Substitutions in a minibinder against a ribosomal eL14 domain protein

The target is a eukaryotic large ribosomal subunit protein eL14 domain-containing protein.

Target sequence: MVFTRYVEVGRVALVNFGPDSGKIATIVDVVDQNKCLIDGPTTGVARQIIPYKRLALTDIKVEVGRGAKAAALKKAWTTAGAQEKWDGSSWAKKLSSKKTRKGLSDFQRFKVMVARKQKSQAVKKEMKKLKA

Starting binder sequence: SDQEFMAILRQIIANDPAFVRNIRRMVRRLRRRLREASPGQVEYIRMLRRQIGMLEEVLREWEASQ

Here is the predicted structure of the unmutated complex.
Amino acid sequence: MVFTRYVEVGRVALVNFGPDSGKIATIVDVVDQNKCLIDGPTTGVARQIIPYKRLALTDIKVEVGRGAKAAALKKAWTTAGAQEKWDGSSWAKKLSSKKTRKGLSDFQRFKVMVARKQKSQAVKKEMKKLKA
Amino acid sequence: SDQEFMAILRQIIANDPAFVRNIRRMVRRLRRRLREASPGQVEYIRMLRRQIGMLEEVLREWEASQ
């Protein structure tokens, strides 16, 4: 049987856009048909209203009431083992691998920049010799 | 090799000290990647620390010579 992930209070979701992209947080309340309130006191996501389009729902759910404050949310998060479930998931592992590839790409581009700078300086040095 | 790359960096910043800014920016990016890495990515973490070490050694030498 295939289970369907629902937008509901207590659902853990991955933020896909903005400064908190790549972090998980809990849906604490439904604001309207397009937006919900999320909060991730244990994951560094400040309590905020966010469009559903900027979230990807996980299979992880914590037991918490609508509008729950940070203390109750932390307790429910710990009780559910939500962090452990996320860290062990194939989804979290794929995201880590993607970040690794970005890191490799960043340094490769830096190497290209260094090589270009070296060439530019060598050309300037040779031009200086010709004028002298 | 790592020694050759560091020698190139030393030569670049001797000729144009403004490039130190680019080296510092790269160190910041590498340190961010290190913070984001999962503990089980042992070889990736080792690589990041090696890259940071090279760049920071070049920076320390330059700063000491100012």
């Amino acid at each position: 049987m295939v289970f369907t992930r629902y937008v509901e209070v207590g659902r853990v979701a991955l933020v896909n856009f903005g400064p908190d992209s790549g972090k998980i947080a809990t849906i604490v309340d439904v604001v309207d048909q397009n937006k919900c309130l999320i909060d991730g006191p244990t994951t560094g996501v400040a309590r905020q209203i966010i469009p559903y389009k900027r979230l990807a729902l996980t299979d992880i759910k914590v037991e918490v009431g609508r509008g729950a404050k940070a203390a109750a949310l932390k307790k429910a998060w710990t009780t559910a083992g939500a962090q452990e479930k996320w860290d062990g998931s194939s989804w979290a592992k794929k995201l880590s691998s993607k970040k690794t590839r970005k890191g490799l790409s960043d340094f490769q581009r830096f190497k290209v920049m260094v090589a270009r700078k070296q060439k530019s300086q060598a050309v300037k040095k040779e031009m200086k010799k010709l004028k002298a | 090799s790592d020694q050759e790359f560091m020698a190139i960096l030393r030569q670049i910043i001797a000729n144009d000290p403004a490039f130190v800014r680019n080296i510092r920016r790269m160190v910041r990016r590498l340190r961010r990647r290190l913070r984001e890495a999962s503990p089980g990515q042992v070889e990736y973490i080792r690589m990041l620390r090696r890259q940071i070490g090279m760049l920071e050694e070049v920076l320390r030498e330059w700063e000491a010579s100012q």

All structures and binding effects described here are predicted rather than measured, and may be mistaken.

1. Met26Tyr changes a residue in the binder's second helix that lies against target Asp106, Phe107 and Phe110. The predicted effect is positive, and this mutant becomes the current lead. Tyrosine keeps those neighbours and adds a hydrogen bond to Asp106. Its ring probably suits the two phenylalanines, while its hydroxyl can serve the polar edge of the patch.

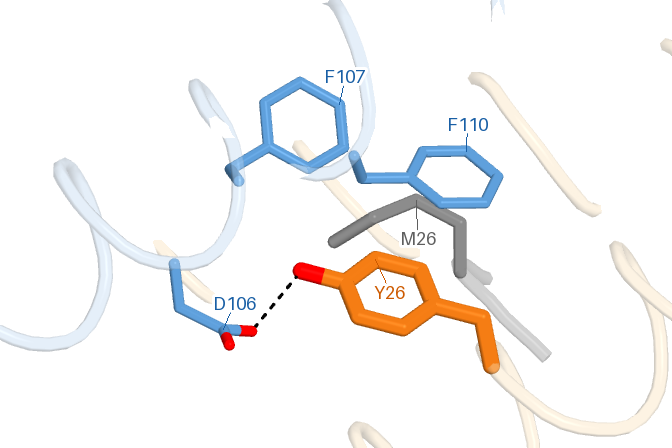
Met26Tyr, with the old side chain gray, the new one orange, and target Asp106, Phe107 and Phe110 blue. Each close-up shows one of several predicted models, with close polar atoms joined by dashes; the text goes by what most predictions agree on, which may be fewer bonds.

2. Ile12Gln + Gly40Ile + Tyr44Ser alters the first helix, a loop and the third helix. Ile12 touches target Val114, Lys117, Gln118 and Gln121, Gly40 grazes Asp87, and Tyr44 meets Lys99 and Thr100. The mutant comes out behind in the prediction. Ile40 reaches Asp87, but Gln12 leaves Val114 and Gln118, and Ser44 leaves Lys99, suggesting that the polar replacements sacrifice useful packing.

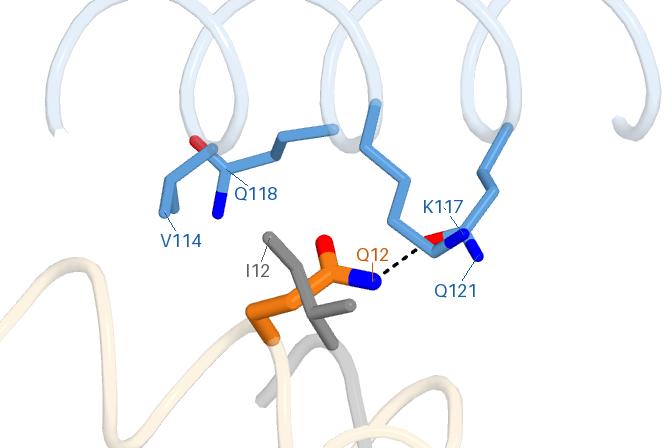
Ile12Gln beside target Val114, Lys117, Gln118 and Gln121.

3. Gln41Asp replaces a binder loop residue resting on target Ser96. It is predicted to be harmless but no improvement, and is not kept. Aspartate gains a hydrogen bond to Ser96 and a salt bridge to target Lys99, which may only repay the cost of displacing water.

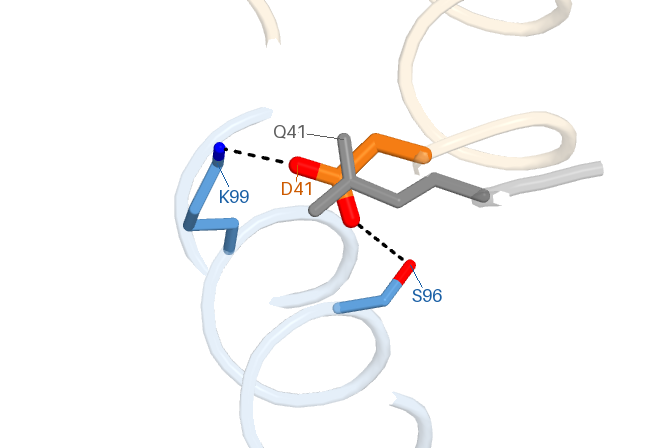
Gln41Asp with target Ser96 and Lys99.

4. Ile12Thr + Asn15His + Asp16Ala + Met47Ser centres on the end of the first helix. Ile12 and Asn15 meet target Gln121, Asp16 pairs with Lys117, and third-helix Met47 covers Thr100, Gly103 and Leu104. The combination is expected to reduce affinity. His15 finds a hydrogen bond to target Lys125, probably too little to offset the lost salt bridge and the sparser packing of Thr12 and Ser47.

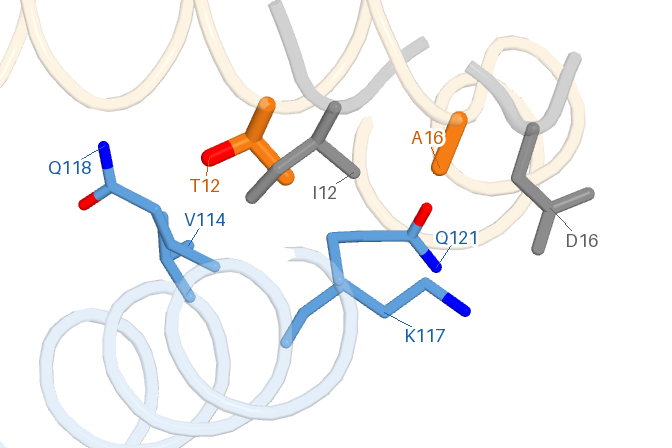
Ile12Thr and Asp16Ala near target Val114, Lys117, Gln118 and Gln121.

5. Glu36Asp + Gln41Lys + Glu43Ser changes residues in and around the loop before the third helix, near target Lys23, Ser96 and Thr100 respectively. The predicted effect is negative. Ser43 hydrogen-bonds to Thr100, but Lys41 brings a positive charge close to target Lys99, making repulsion a plausible cause.

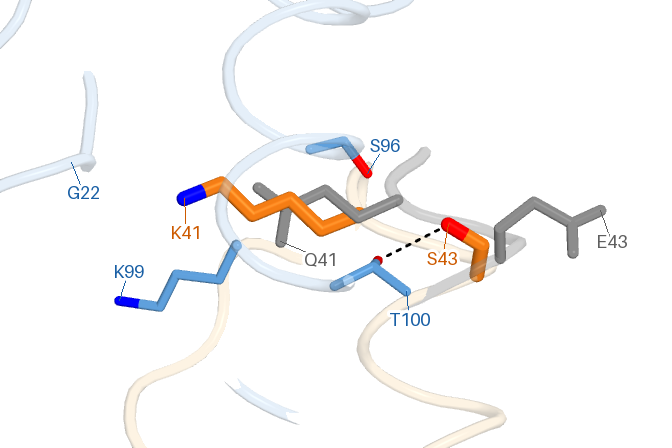
Gln41Lys and Glu43Ser with target Gly22, Ser96, Lys99 and Thr100.

6. Asp16Thr + Phe19Arg + Tyr26Ala + Tyr44Trp replaces the salt-bridge partner of target Lys117 and three aromatics. Second-helix Phe19 touches target Met113, Val114 and Lys117, Tyr26 the phenylalanine pair, and Tyr44 Lys99. By the model, this mutant is far less likely to bind. The binder shifts, the salt bridge disappears, Ala26 retains only Phe110, and Arg19 approaches target Arg109. Lost packing and repulsion may both contribute.

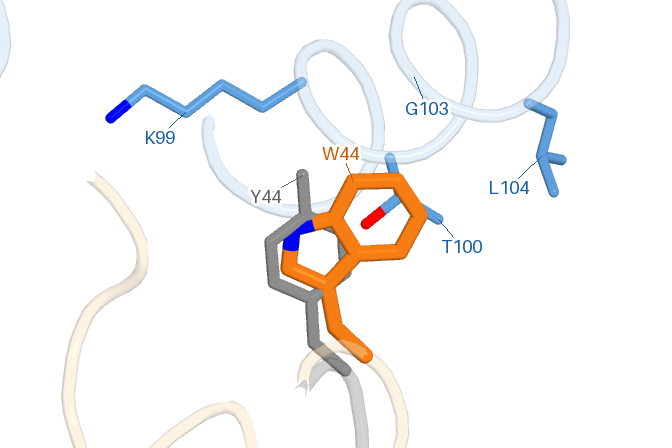
Tyr44Trp near target Lys99, Thr100, Gly103 and Leu104, with the old binder overlaid on the new pose.

7. Asn15Val + Tyr44Glu + Gln51Asn + Met54Val mainly affects the third helix. Asn15 hydrogen-bonds to target Gln121, Tyr44 lies on Lys99, and Gln51 and Met54 both touch target Phe107. The predicted effect is strongly negative. Glu44 and Asn51 keep their partners, but Val15 cannot make the side-chain hydrogen bond and Val54 falls short of Phe107. Either loss could matter.

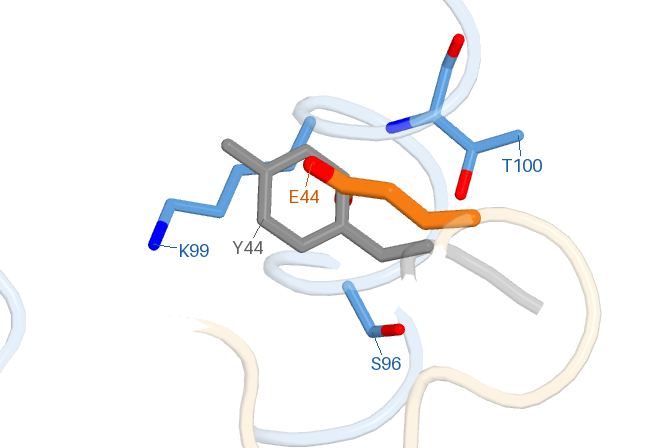
Tyr44Glu with target Ser96, Lys99 and Thr100.

8. Ile12Val + Val27Ala + Glu36Asp + Tyr44Leu trims four side chains. Ile12 spans target Val114 to Gln121, Val27 has no lasting target contact, Glu36 grazes Lys23, and Tyr44 meets Lys99 and Thr100. The mutant comes out ahead in the prediction and becomes the current lead. Val12 gives up Val114, while Leu44 keeps tyrosine's contacts. Elsewhere, Phe19 reaches target Phe110, Gln51 hydrogen-bonds to the target's Gly103 backbone, and Tyr26 moves its hydrogen bond from Asp106 to the Phe107 backbone. The helices may seat better, though no single substitution can be credited.

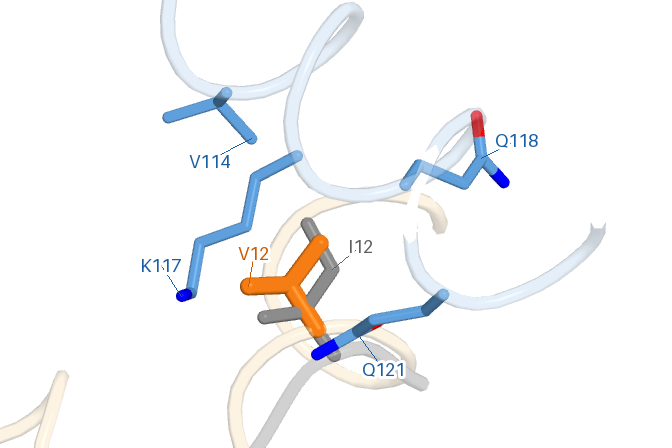
Ile12Val beside target Val114, Lys117, Gln118 and Gln121.

9. Phe5Trp + Gln11Glu + Tyr26Phe + Gln51Lys involves every helix. Phe5, in the first, sits among target Phe107, Phe110, Lys111 and Val114, while the other three residues hydrogen-bond to target Gln118, Phe107 and Gly103 respectively. These substitutions are expected to reduce affinity greatly. Glu11 keeps its bond, but Phe26 and Lys51 lose theirs and Trp5 leaves Val114, suggesting a poorer fit around the phenylalanine pair.

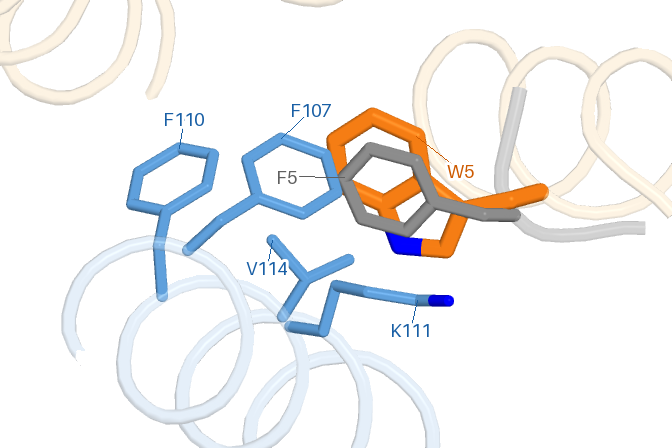
Phe5Trp among target Phe107, Phe110, Lys111 and Val114.

10. Ala18Glu + Gln41Glu + Gln51Glu adds three negative charges. Ala18 lies off the interface, Gln41 touches target Ser96, and Gln51 meets Gly103 and Phe107. The mutant comes out level in the prediction, so the current lead stands. Glu41 and Asp36 form salt bridges to target Lys99 and Lys23, perhaps balanced by the lost hydrogen bond to Gly103.

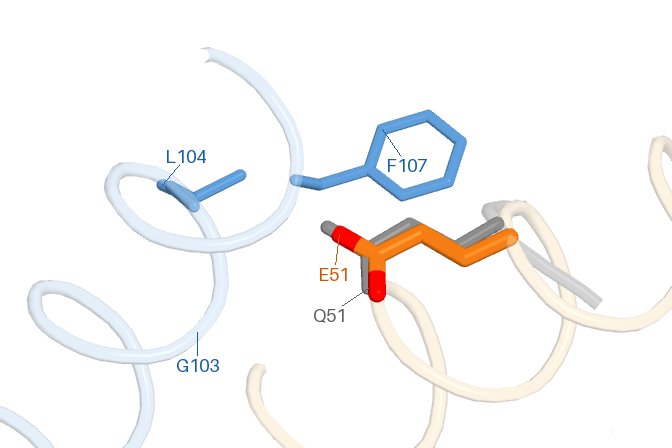
Gln51Glu with target Gly103, Leu104 and Phe107.

11. Phe5Met + Val12Met + Leu44Met replaces residues that touch, respectively, the target's phenylalanine pair, Lys117 and Gln118, and Lys99. It is predicted to be very harmful. The binder cannot be placed reliably, so contacts offer no explanation. Flexible methionines may define the binding surface less well than ringed and branched side chains.

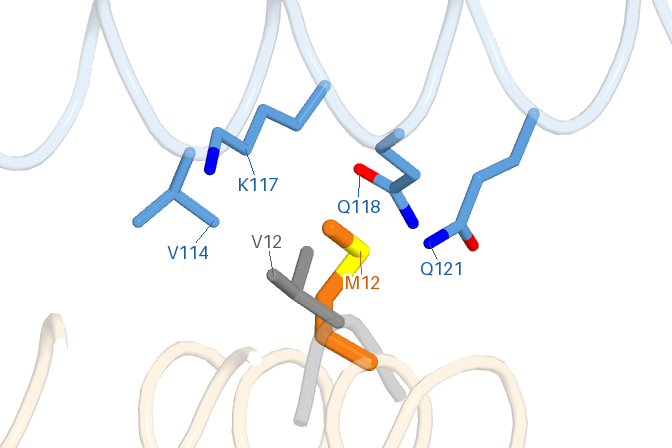
Val12Met with target Val114, Lys117, Gln118 and Gln121.

12. Phe5Tyr adds a hydroxyl to the ring lying among target Phe107, Phe110, Lys111 and Val114. By the model, the mutant is less likely to bind. Tyr5 loses both phenylalanines, and binder Phe19 also parts from Phe110. This hydrophobic site probably accommodates a polar tip poorly.

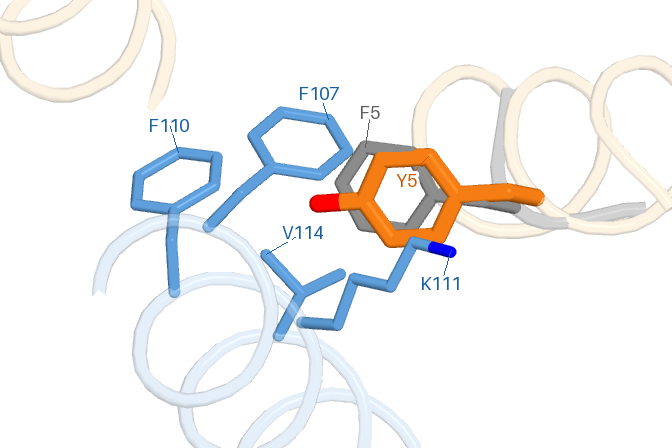
Phe5Tyr with target Phe107, Phe110, Lys111 and Val114.

13. Val12Ile + Asp36Glu + Leu44Lys restores two starting residues and introduces a positive charge. Val12 touches target Lys117 and Gln118, Asp36 grazes Lys23, and Leu44 meets Lys99 and Thr100. The mutant falls far behind in the prediction. Ile12 recovers its earlier contacts, but Lys44 disengages from the target. Repulsion from Lys99 is a likely contributor, although the reversions may share responsibility.

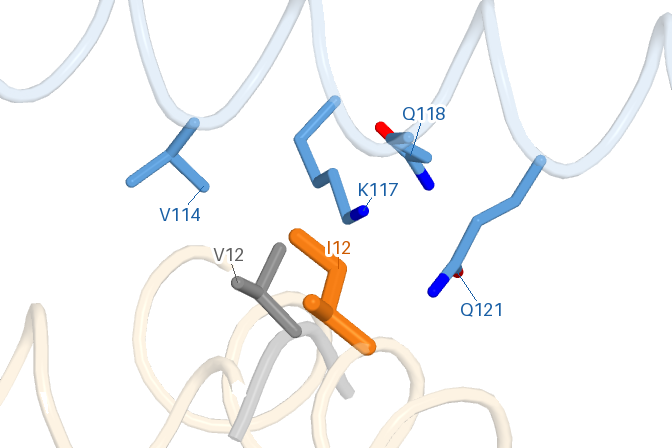
Val12Ile beside target Val114, Lys117, Gln118 and Gln121.

14. Ile23Met + Tyr26Met + Asp36Glu + Leu44Tyr combines three reversions with a second-helix substitution. Ile23 has no lasting target contact, Tyr26 lies on target Phe107 and Phe110, Asp36 is near Lys23, and Leu44 touches Lys99. The predicted effect is strongly negative. Met23 only brushes Phe110, Met26 lacks the hydrogen bond to Phe107, and Tyr44 leaves Lys99. Removing Tyr26 probably matters, in keeping with the first mutant.

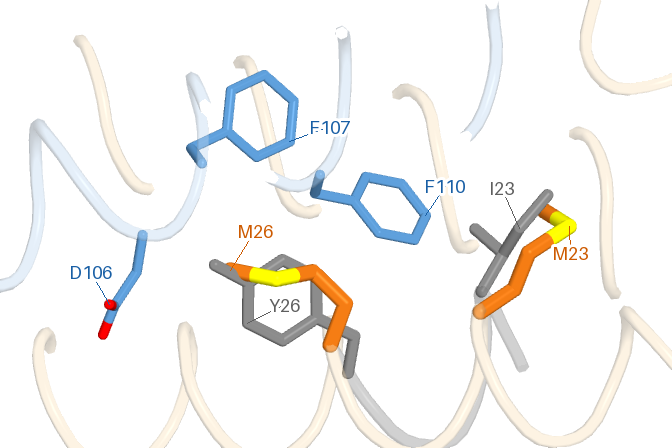
Tyr26Met and Ile23Met near target Asp106, Phe107 and Phe110.

15. Arg33Tyr + Leu44Met + Gln51Ile replaces the second helix's salt-bridge partner for target Asp106, along with residues touching target Lys99 and Gly103. Affinity is expected to drop sharply. Met44 still packs, but Tyr33 makes no lasting contact and Ile51 loses the hydrogen bond to Gly103. Binder Arg29 takes over Asp106, apparently without making up the difference.

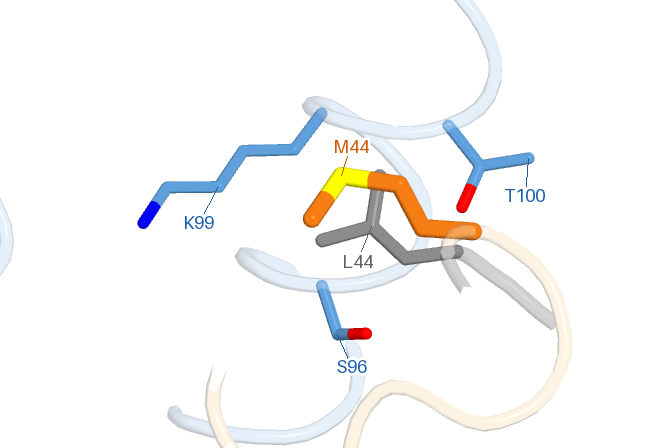
Leu44Met with target Ser96, Lys99 and Thr100.

16. Asn22Tyr + Ser38Gly + Gln41Asp alters the second helix and the following loop. Asn22 has no stable partner on the target, Ser38 hydrogen-bonds to target Asp87, and Gln41 rests on Ser96. The combination is predicted to be helpful and becomes the current lead. Tyr22 lies against target Phe110 and Met113, and Asp41 bonds to Ser96 and Lys99. Gly38 releases Asp87, while binder Pro39 reaches target Gln83. Since Gln41Asp alone is neutral in an earlier background, the added ring or a more adaptable loop seems the likelier source of the gain.

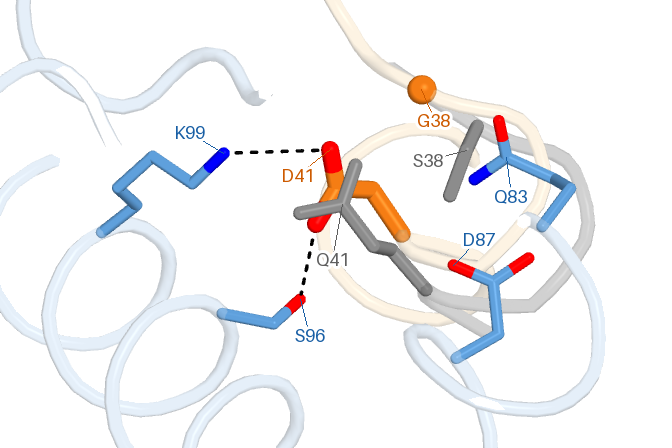
Gln41Asp and Ser38Gly with target Gln83, Asp87, Ser96 and Lys99.

Mutant 16 is the best design overall and comes out far ahead of the start in the prediction. It carries Ile12Val + Asn22Tyr + Met26Tyr + Val27Ala + Glu36Asp + Ser38Gly + Gln41Asp + Tyr44Leu, and its interface is modelled with confidence.

Final binder sequence: SDQEFMAILRQVIANDPAFVRYIRRYARRLRRRLRDAGPGDVELIRMLRRQIGMLEEVLREWEASQ

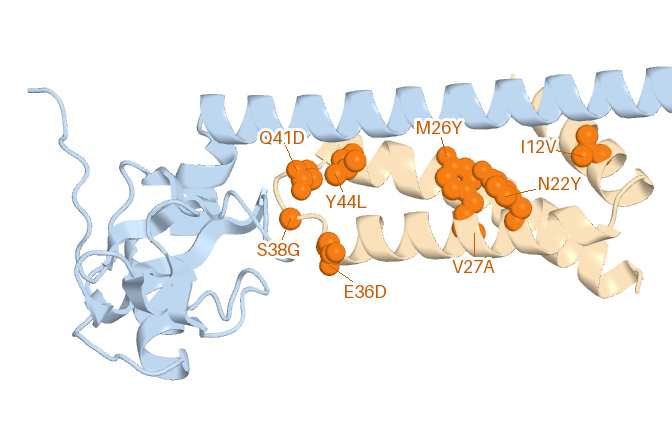
The final complex, with the target pale blue, the binder pale orange, and side chains that differ from the start as orange spheres.

The predictions favor a binder that covers target Phe107, Phe110, Met113 and Val114 with aromatic and aliphatic side chains. Binder Phe5 and Tyr26 have the clearest support, from single substitutions, and Leu9, Phe19, Tyr22, Met54 and Leu55 complete the patch. Combined substitutions suggest valine at position 12, leucine at 44 and methionine at 47.

Around this patch, the favored designs pair binder Asp16 with target Lys117 and binder Arg33 with target Asp106, and offer Gln51 to the target backbone. An acid at position 41 is tolerated but brings no evident gain alone. The predictions argue against a hydroxyl on the ring at position 5 and, less directly, against small side chains at 26 and 47, polar ones at 12, and positive charges at 19, 41 or 44, which face target Arg109 or Lys99.